Student: The target is an HTH LysR-type domain-containing protein from Gammaproteobacteria, with this sequence: MPRASFDQLTAFVAVAEHGSFSQAARVIGKDRATLHHQVSDLEIDWDVILFERKGRTPVLTEVGATLLTQAKHILYQMQSLELSCDSYSQGDVPEITICHDMSVPCDAIADIDLSLRKQYKSTAIHWLHRSRDEALDMLMAKQADFAVVLNSGKAFPTEGMSFINLGYPKFTFYAHLKSPIAQKPVVTLQDLASHHQYIAENFSTSTLGNQQVMSPNISRISNIDVLMRLLKNYGFALLPHHLVQAHDEKSEFVPLNIDFMANEGRAGYVLLKRGNTLSPVHQKLVTLVTEWFDKQV

The starting design is a 73-residue minibinder: MSEEYKRDEKRFEELKKELRELAEEYRETKDPEILKQIKEALREMREIAKKNGGEFQPQVWSITLYVWKTINA

Co-folded model of the target and the binder:
Amino acid sequence: MPRASFDQLTAFVAVAEHGSFSQAARVIGKDRATLHHQVSDLEIDWDVILFERKGRTPVLTEVGATLLTQAKHILYQMQSLELSCDSYSQGDVPEITICHDMSVPCDAIADIDLSLRKQYKSTAIHWLHRSRDEALDMLMAKQADFAVVLNSGKAFPTEGMSFINLGYPKFTFYAHLKSPIAQKPVVTLQDLASHHQYIAENFSTSTLGNQQVMSPNISRISNIDVLMRLLKNYGFALLPHHLVQAHDEKSEFVPLNIDFMANEGRAGYVLLKRGNTLSPVHQKLVTLVTEWFDKQV
Amino acid sequence: MSEEYKRDEKRFEELKKELRELAEEYRETKDPEILKQIKEALREMREIAKKNGGEFQPQVWSITLYVWKTINA
């Protein structure tokens, strides 16, 4: 149990900041005798002398000056807590946590974050890159509010969760424009099998899992920036179009022309959440994510 | 789930089985009529997937890759 009250700390800080009990009393809306008692009681409870009583003005002791800094930090934390309460009272929350995988590009995150902050300046948004399974675990444990994941072809959500369809991004095989495989007017299965394939690790738990594998020579890559850099040197990868667009500033990556299957692949993405009711700030984030994905179809 | 969705799901599973059989037959015979049937069955699967949302899309992609590998084996 703390020996000091917040009224006592407020009195101490106000007297120190305003240089007089009379002025501090006016500022915080109390009578001067009350402030004197509160500071006196604080000095007794802490067994220290905070102010020297020389003449008409209070002067901080060396101990008082040292403790003033800590007292201000305590009052600041109380104010911060009360601002959080005000956010909840207005339907806002202090923070939102969203899990995502490599298929959500950094420009999407930056644009959505900026747009949300224009309306909800007090809400912290935590963008956590997680595997599909990790994201699901965090949702179940209430450690995240949302997850953007690939739809596995099985029913979502599990007990107590719901989902919002984010669309069906187009997937195709990509290679760097200077690679030999990209120079072929039509790419055959034998062509793919004779080149190195990079596998986006996020797909390993989906129904696409091993079916996407076209080459005996593979590397599994979990980071899109690494994958794109490796792809610049050689090989090919199955990737969603919007992800390549976001990471291809110089238009160096081209879709491979596969005669039987030319650009026919699609996979669904979902935003997972708990329950059906959302606060206004949660709903705004859902809207921004959904609108961003709608523009990429 | 609606009754229409359940009928589409049943038809989708039938098409998957048919496509596996057609792909093997085409590999053995190279009959262009079988390839035509493969293309029509895939088209029907895509329509079911478009109609019913993305729950079918990973499966369409998976069977398409299987068929492509099989007919070119």

Where do they meet?

Tutor: Mostly along the binder's third helix, which lies against a site rich in loops. Binder W61, L65 and W68 cover a hydrophobic patch that includes target L189, L208, M214 and M261. Binder K69 hydrogen-bonds to the backbone of target Q211 and V213, and the backbone of binder G54 bonds to target Y168. All the structures here are computed models, and every binding outcome is a prediction drawn from them, not a measurement.

Student: What happens with L35V/S62N, in the binder's second and third helices?

Tutor: It scores about level with the start, so neither substitution is kept. L35 only grazes target F260, and valine makes no lasting contact. S62 brushes target T207, L208 and Q211, while asparagine settles against Q211. These look like minor adjustments at the rim.

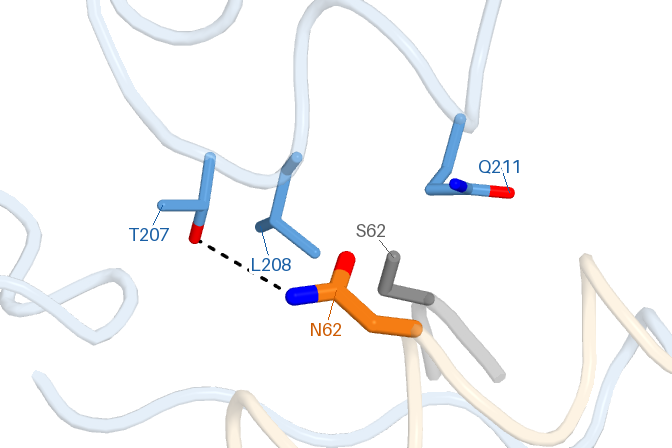
S62N beside target T207, L208 and Q211, with the old side chain gray, the new one orange and target residues blue. In every panel, a dashed line is a polar contact in that particular model; the description keeps to bonds found in a majority of the models.

Student: And W61V, in the third helix?

Tutor: It also roughly ties with the start, and W61 stays. Tryptophan rests on target L208, M261, E264 and G265. Valine keeps L208 and G265 and adds R266, while binder L65 gains target F173. The new contacts may offset the loss of the large ring.

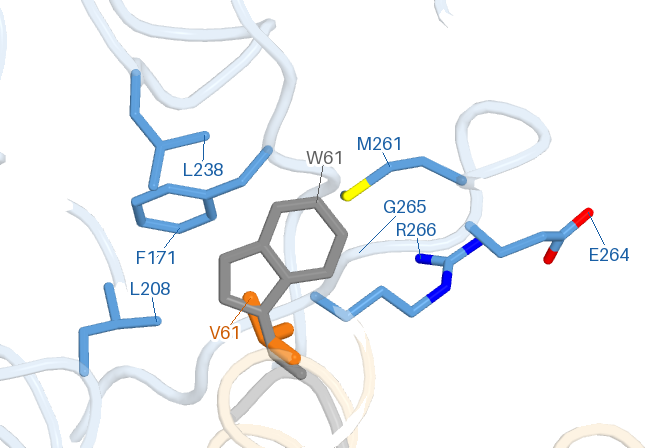
W61V among target L208, M261, E264, G265 and R266.

Student: What about W61R/N72F, both in that helix?

Tutor: This variant scores far below the start, with no reliable placement on the target. Arginine puts a charge where tryptophan meets target L208 and M261, which could be costly. But N72, which skims target L189, changes too, so the cause is uncertain.

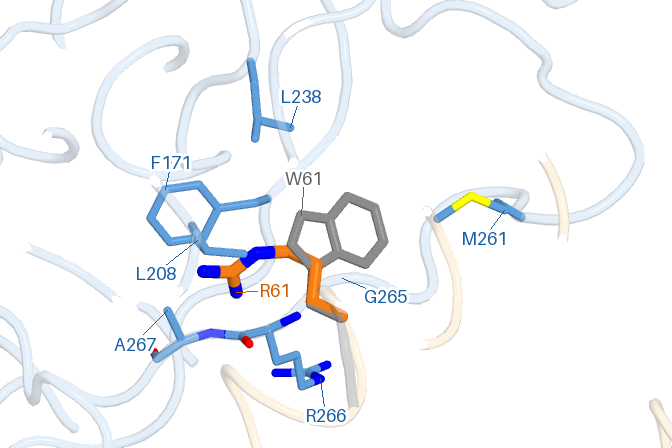
W61R overlaid on the earlier design's pose, near target F171, L208, M261 and R266.

Student: How does G54M/L65G do?

Tutor: It falls far below the start, and its bound position is unresolved. G54 is the loop residue bonded to target Y168, and L65 nestles against target Q211, M214 and M261. Glycine at 65 removes that side chain and tends to destabilize helices, while methionine could restrict the loop. This pair alone cannot separate those effects.

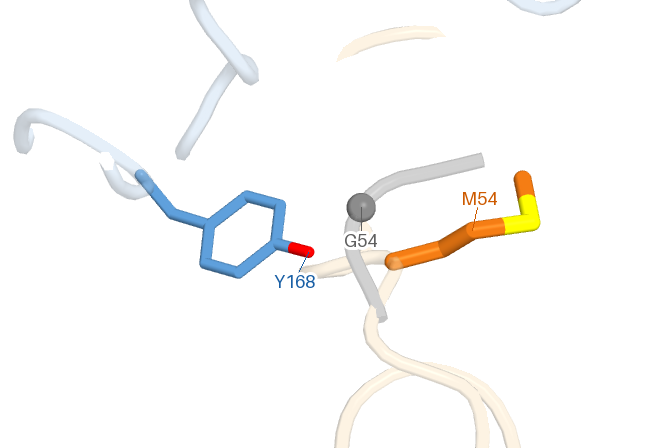
G54M overlaid on the earlier design's pose, beside target Y168.

Student: What does P58A do, early in the third helix?

Tutor: It scores about the same as the start and is not adopted. Proline lightly touches target T207 and R266, and alanine just reaches R266. The proline ring seems to contribute little here.

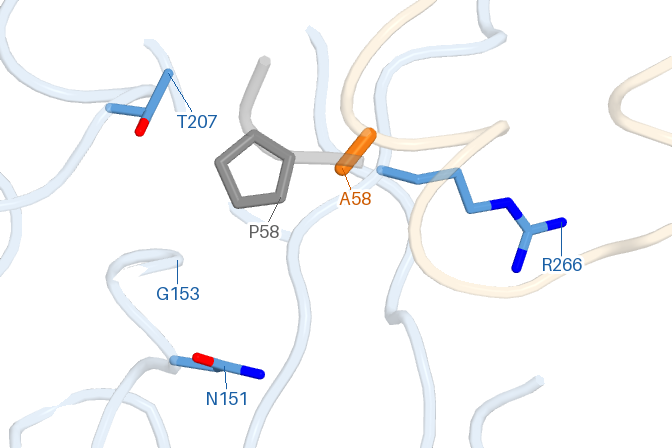
P58A with target N151, G153, T207 and R266.

Student: And R46Y/G53L/L65W?

Tutor: That scores far below the start, leaving no trustworthy complex to inspect. R46 in the second helix and G53 in the loop have only glancing contacts, with target E264 and Y168 respectively. L65 is more closely packed, so tryptophan might crowd target Q211 and M214, though either other substitution could also hurt.

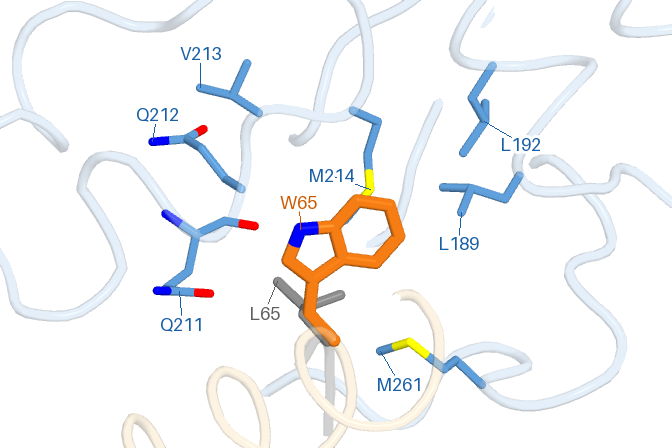
L65W overlaid on the earlier design's pose, among target L189, Q211, M214 and M261.

Student: What comes of L65N/K69L/I71M, all in the third helix?

Tutor: It lands far below the start, and the new contacts cannot be read reliably. Asparagine makes position 65 polar beside target M214 and M261. Leucine lacks the amino group that K69 offers to the target backbone, and methionine replaces an isoleucine resting on target F260. Any of these could contribute.

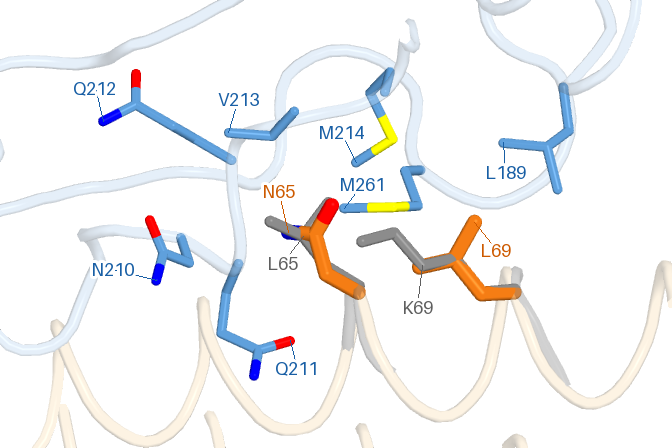
L65N/K69L overlaid on the earlier design's pose, near target L189, Q211, V213, M214 and M261.

Student: How about W61F?

Tutor: It scores above the start and becomes the best design so far. Phenylalanine keeps target L208 and G265 but trades M261 and E264 for F171 and L238. The smaller ring probably fits better among these hydrophobic side chains. Valine makes neither new contact, which may be why shrinking the residue is not enough by itself.

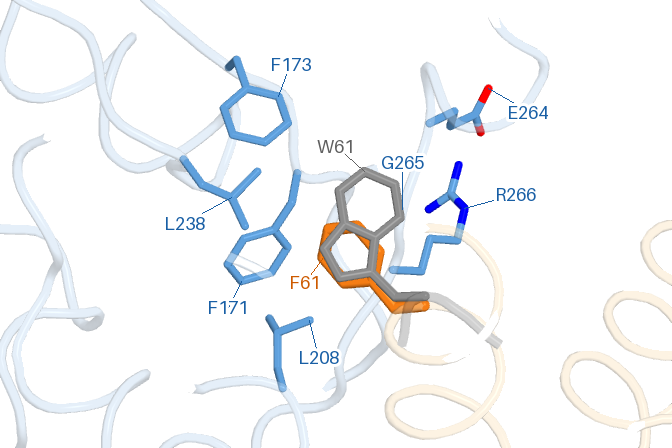
W61F among target F171, L208, L238, E264 and G265.

Student: With F61 carried forward, what does G54F/P58N/K69H give?

Tutor: A score far below the best design so far, with no dependable binding arrangement. Histidine is shorter than lysine and usually neutral, so it may miss the backbone of target Q211 and V213. However, the variant also alters G54, bonded to target Y168, and P58, which brushes target N151 and R266.

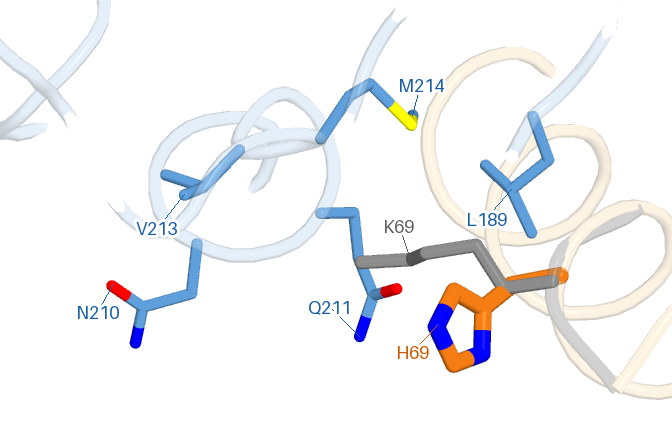
K69H overlaid on the earlier design's pose, beside target L189, Q211, V213 and M214.

Student: And G53Y/K69F?

Tutor: This too scores far below the F61 design, and where it would sit is unclear. Phenylalanine could in principle cover target L189 and M214 as lysine does, but its ring cannot supply lysine's hydrogen bonds. Tyrosine also adds bulk where G53 only skims target Y168.

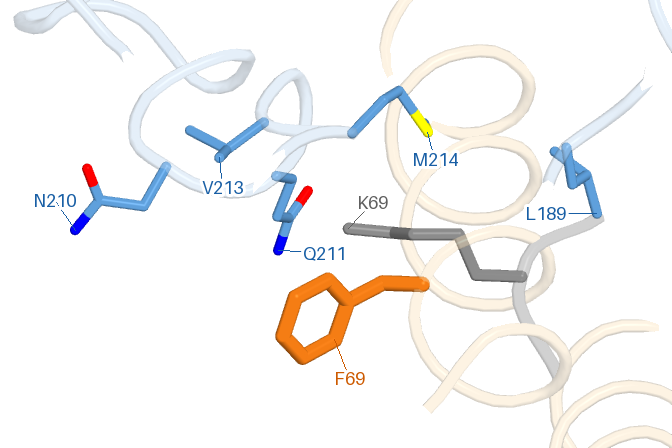
K69F with target L189, Q211, V213 and M214.

Student: What about G54M on its own?

Tutor: It comes out about level with the best design so far, so G54 stays. Methionine keeps the backbone hydrogen bond to target Y168, adds one to N151, and lies against F163, N165 and V270. Why these contacts bring no gain is unclear. Its tolerance does point to L65G as the likelier problem in G54M/L65G, although that variant has W61.

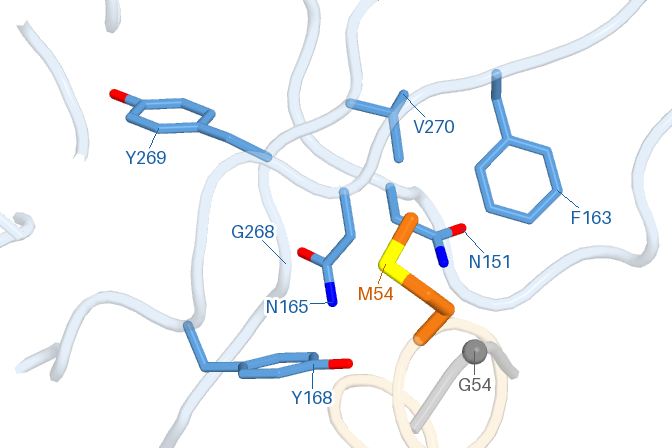
G54M among target N151, F163, N165, Y168 and V270.

Student: How does L35Q fare?

Tutor: The score is essentially unchanged from the F61 design, and L35 is retained. Neither side chain holds a contact with the target, consistent with this second-helix position being peripheral.

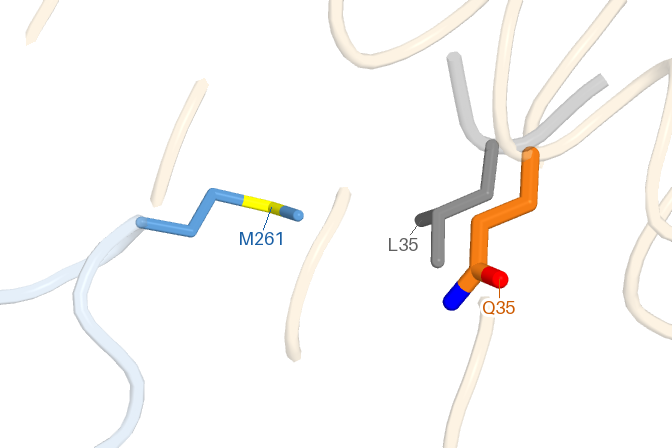
L35Q with target M261.

Student: What happens with Q57D/T64Y/K69L, along the third helix?

Tutor: It scores far below the best design so far and cannot be placed with confidence. Aspartate shortens and charges a side chain that leans on target Y168, and tyrosine enlarges one that grazes target F260 and A262. K69L again removes the amino group, a recurring suspect that this variant does not isolate.

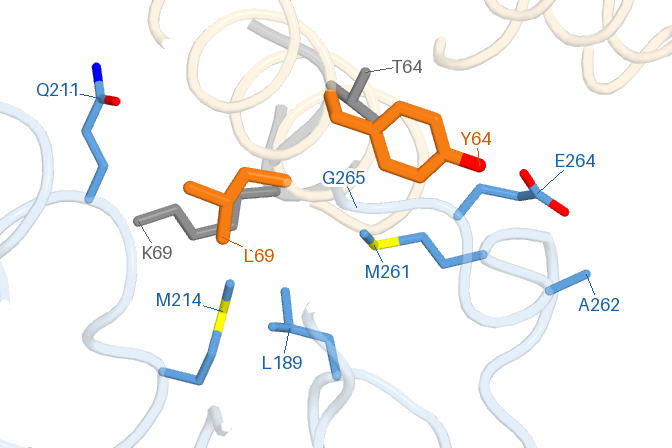
T64Y/K69L near target L189, Q211, M214, M261 and A262.

Student: And F61Y/K69Y/I71M?

Tutor: That ends up far below the F61 design, again without a credible complex. Tyrosine at 61 could push a hydroxyl among target F171, L208 and L238, while tyrosine at 69 is unlikely to reproduce lysine's bonds to the backbone. I71 only brushes target M261 in the F61 design, making it a less obvious cause.

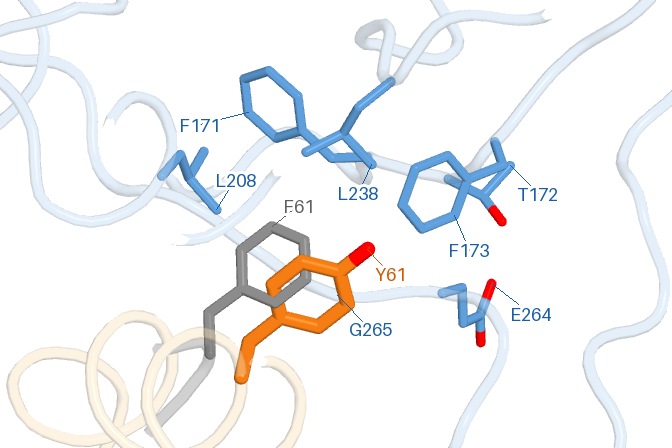
F61Y among target F171, F173, L208 and L238.

Student: What does Q57F/W68Y do, in the same helix?

Tutor: It scores above the best design so far, and both substitutions are carried forward. F57 keeps target Y168 and adds R266, both suitable partners for an aromatic ring. Y68 retains target L189, M214 and I258, exchanges L192 and F260 for D259 and A262, and hydrogen-bonds to the L189 backbone. Binder K69 also gains packing against target Q211. Tyrosine may suit a hydrophobic patch with an accessible backbone group, but either substitution could drive the gain.

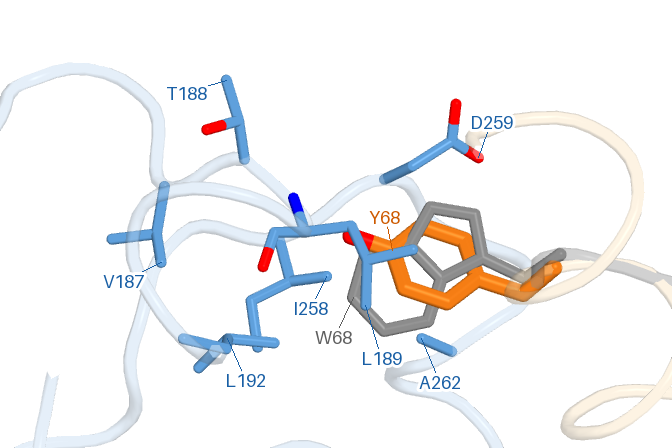
W68Y among target L189, L192, I258, D259 and A262.

Student: And M45L/V60T/I63M, across the second and third helices?

Tutor: This variant scores above the design with F57 and Y68, and replaces it. None of these positions has a lasting target contact before or after. Elsewhere, binder E55 gains hydrogen bonds to target S152 and T207 and rests against S152, while binder K69 loses a bond to the target N210 backbone and its packing on Q211. The helices may settle differently, but direct contacts at the substituted positions do not explain the result.

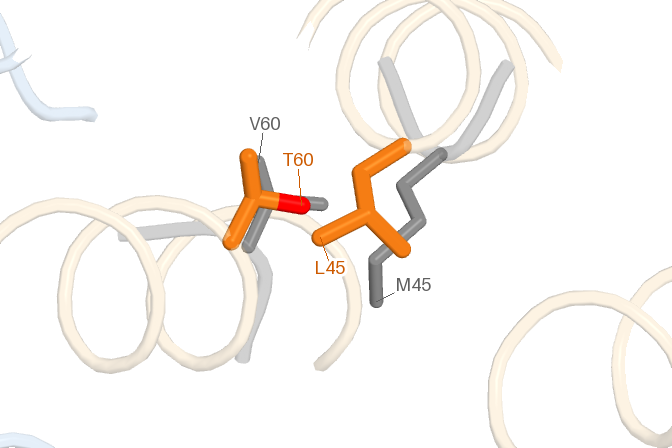
M45L/V60T in the binder, with no target residue close enough to be drawn.

Student: Which design is best overall?

Tutor: The one carrying M45L/Q57F/V60T/W61F/I63M/W68Y, which scores far above the start and has a confidently predicted interface: MSEEYKRDEKRFEELKKELRELAEEYRETKDPEILKQIKEALRELREIAKKNGGEFFPQTFSMTLYVYKTINA

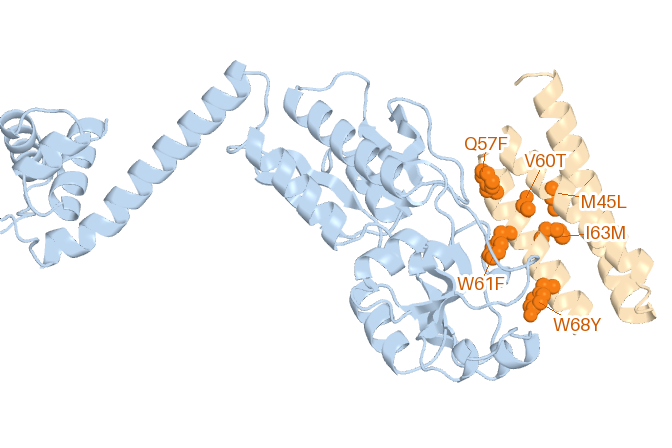
The whole final complex, with the target pale blue, the binder pale orange and side chains that differ from the start as orange spheres.

Student: So what does this target want from a binder?

Tutor: The predictions favor a helix with a hydrophobic face and hydrogen bonds toward both ends. At binder position 61, they prefer phenylalanine against target F171, L208 and L238. They favor keeping leucine at 65, which finishes against target F173 and A262, and lysine at 69, which reaches the backbone of target Q211 and V213. Binder F57 and Y68 are favored as a pair, one beside target Y168 and R266, the other bonded to target L189. Binder G54 and E55 supply hydrogen bonds near the helix's beginning.

They suggest avoiding a charged or hydroxyl-bearing side chain at 61, a tiny, bulky or polar residue at 65, and replacement of K69. Those cautions are inferences, because each comes from variants with several substitutions. Extra contacts alone, as with G54M, do not guarantee better predicted binding.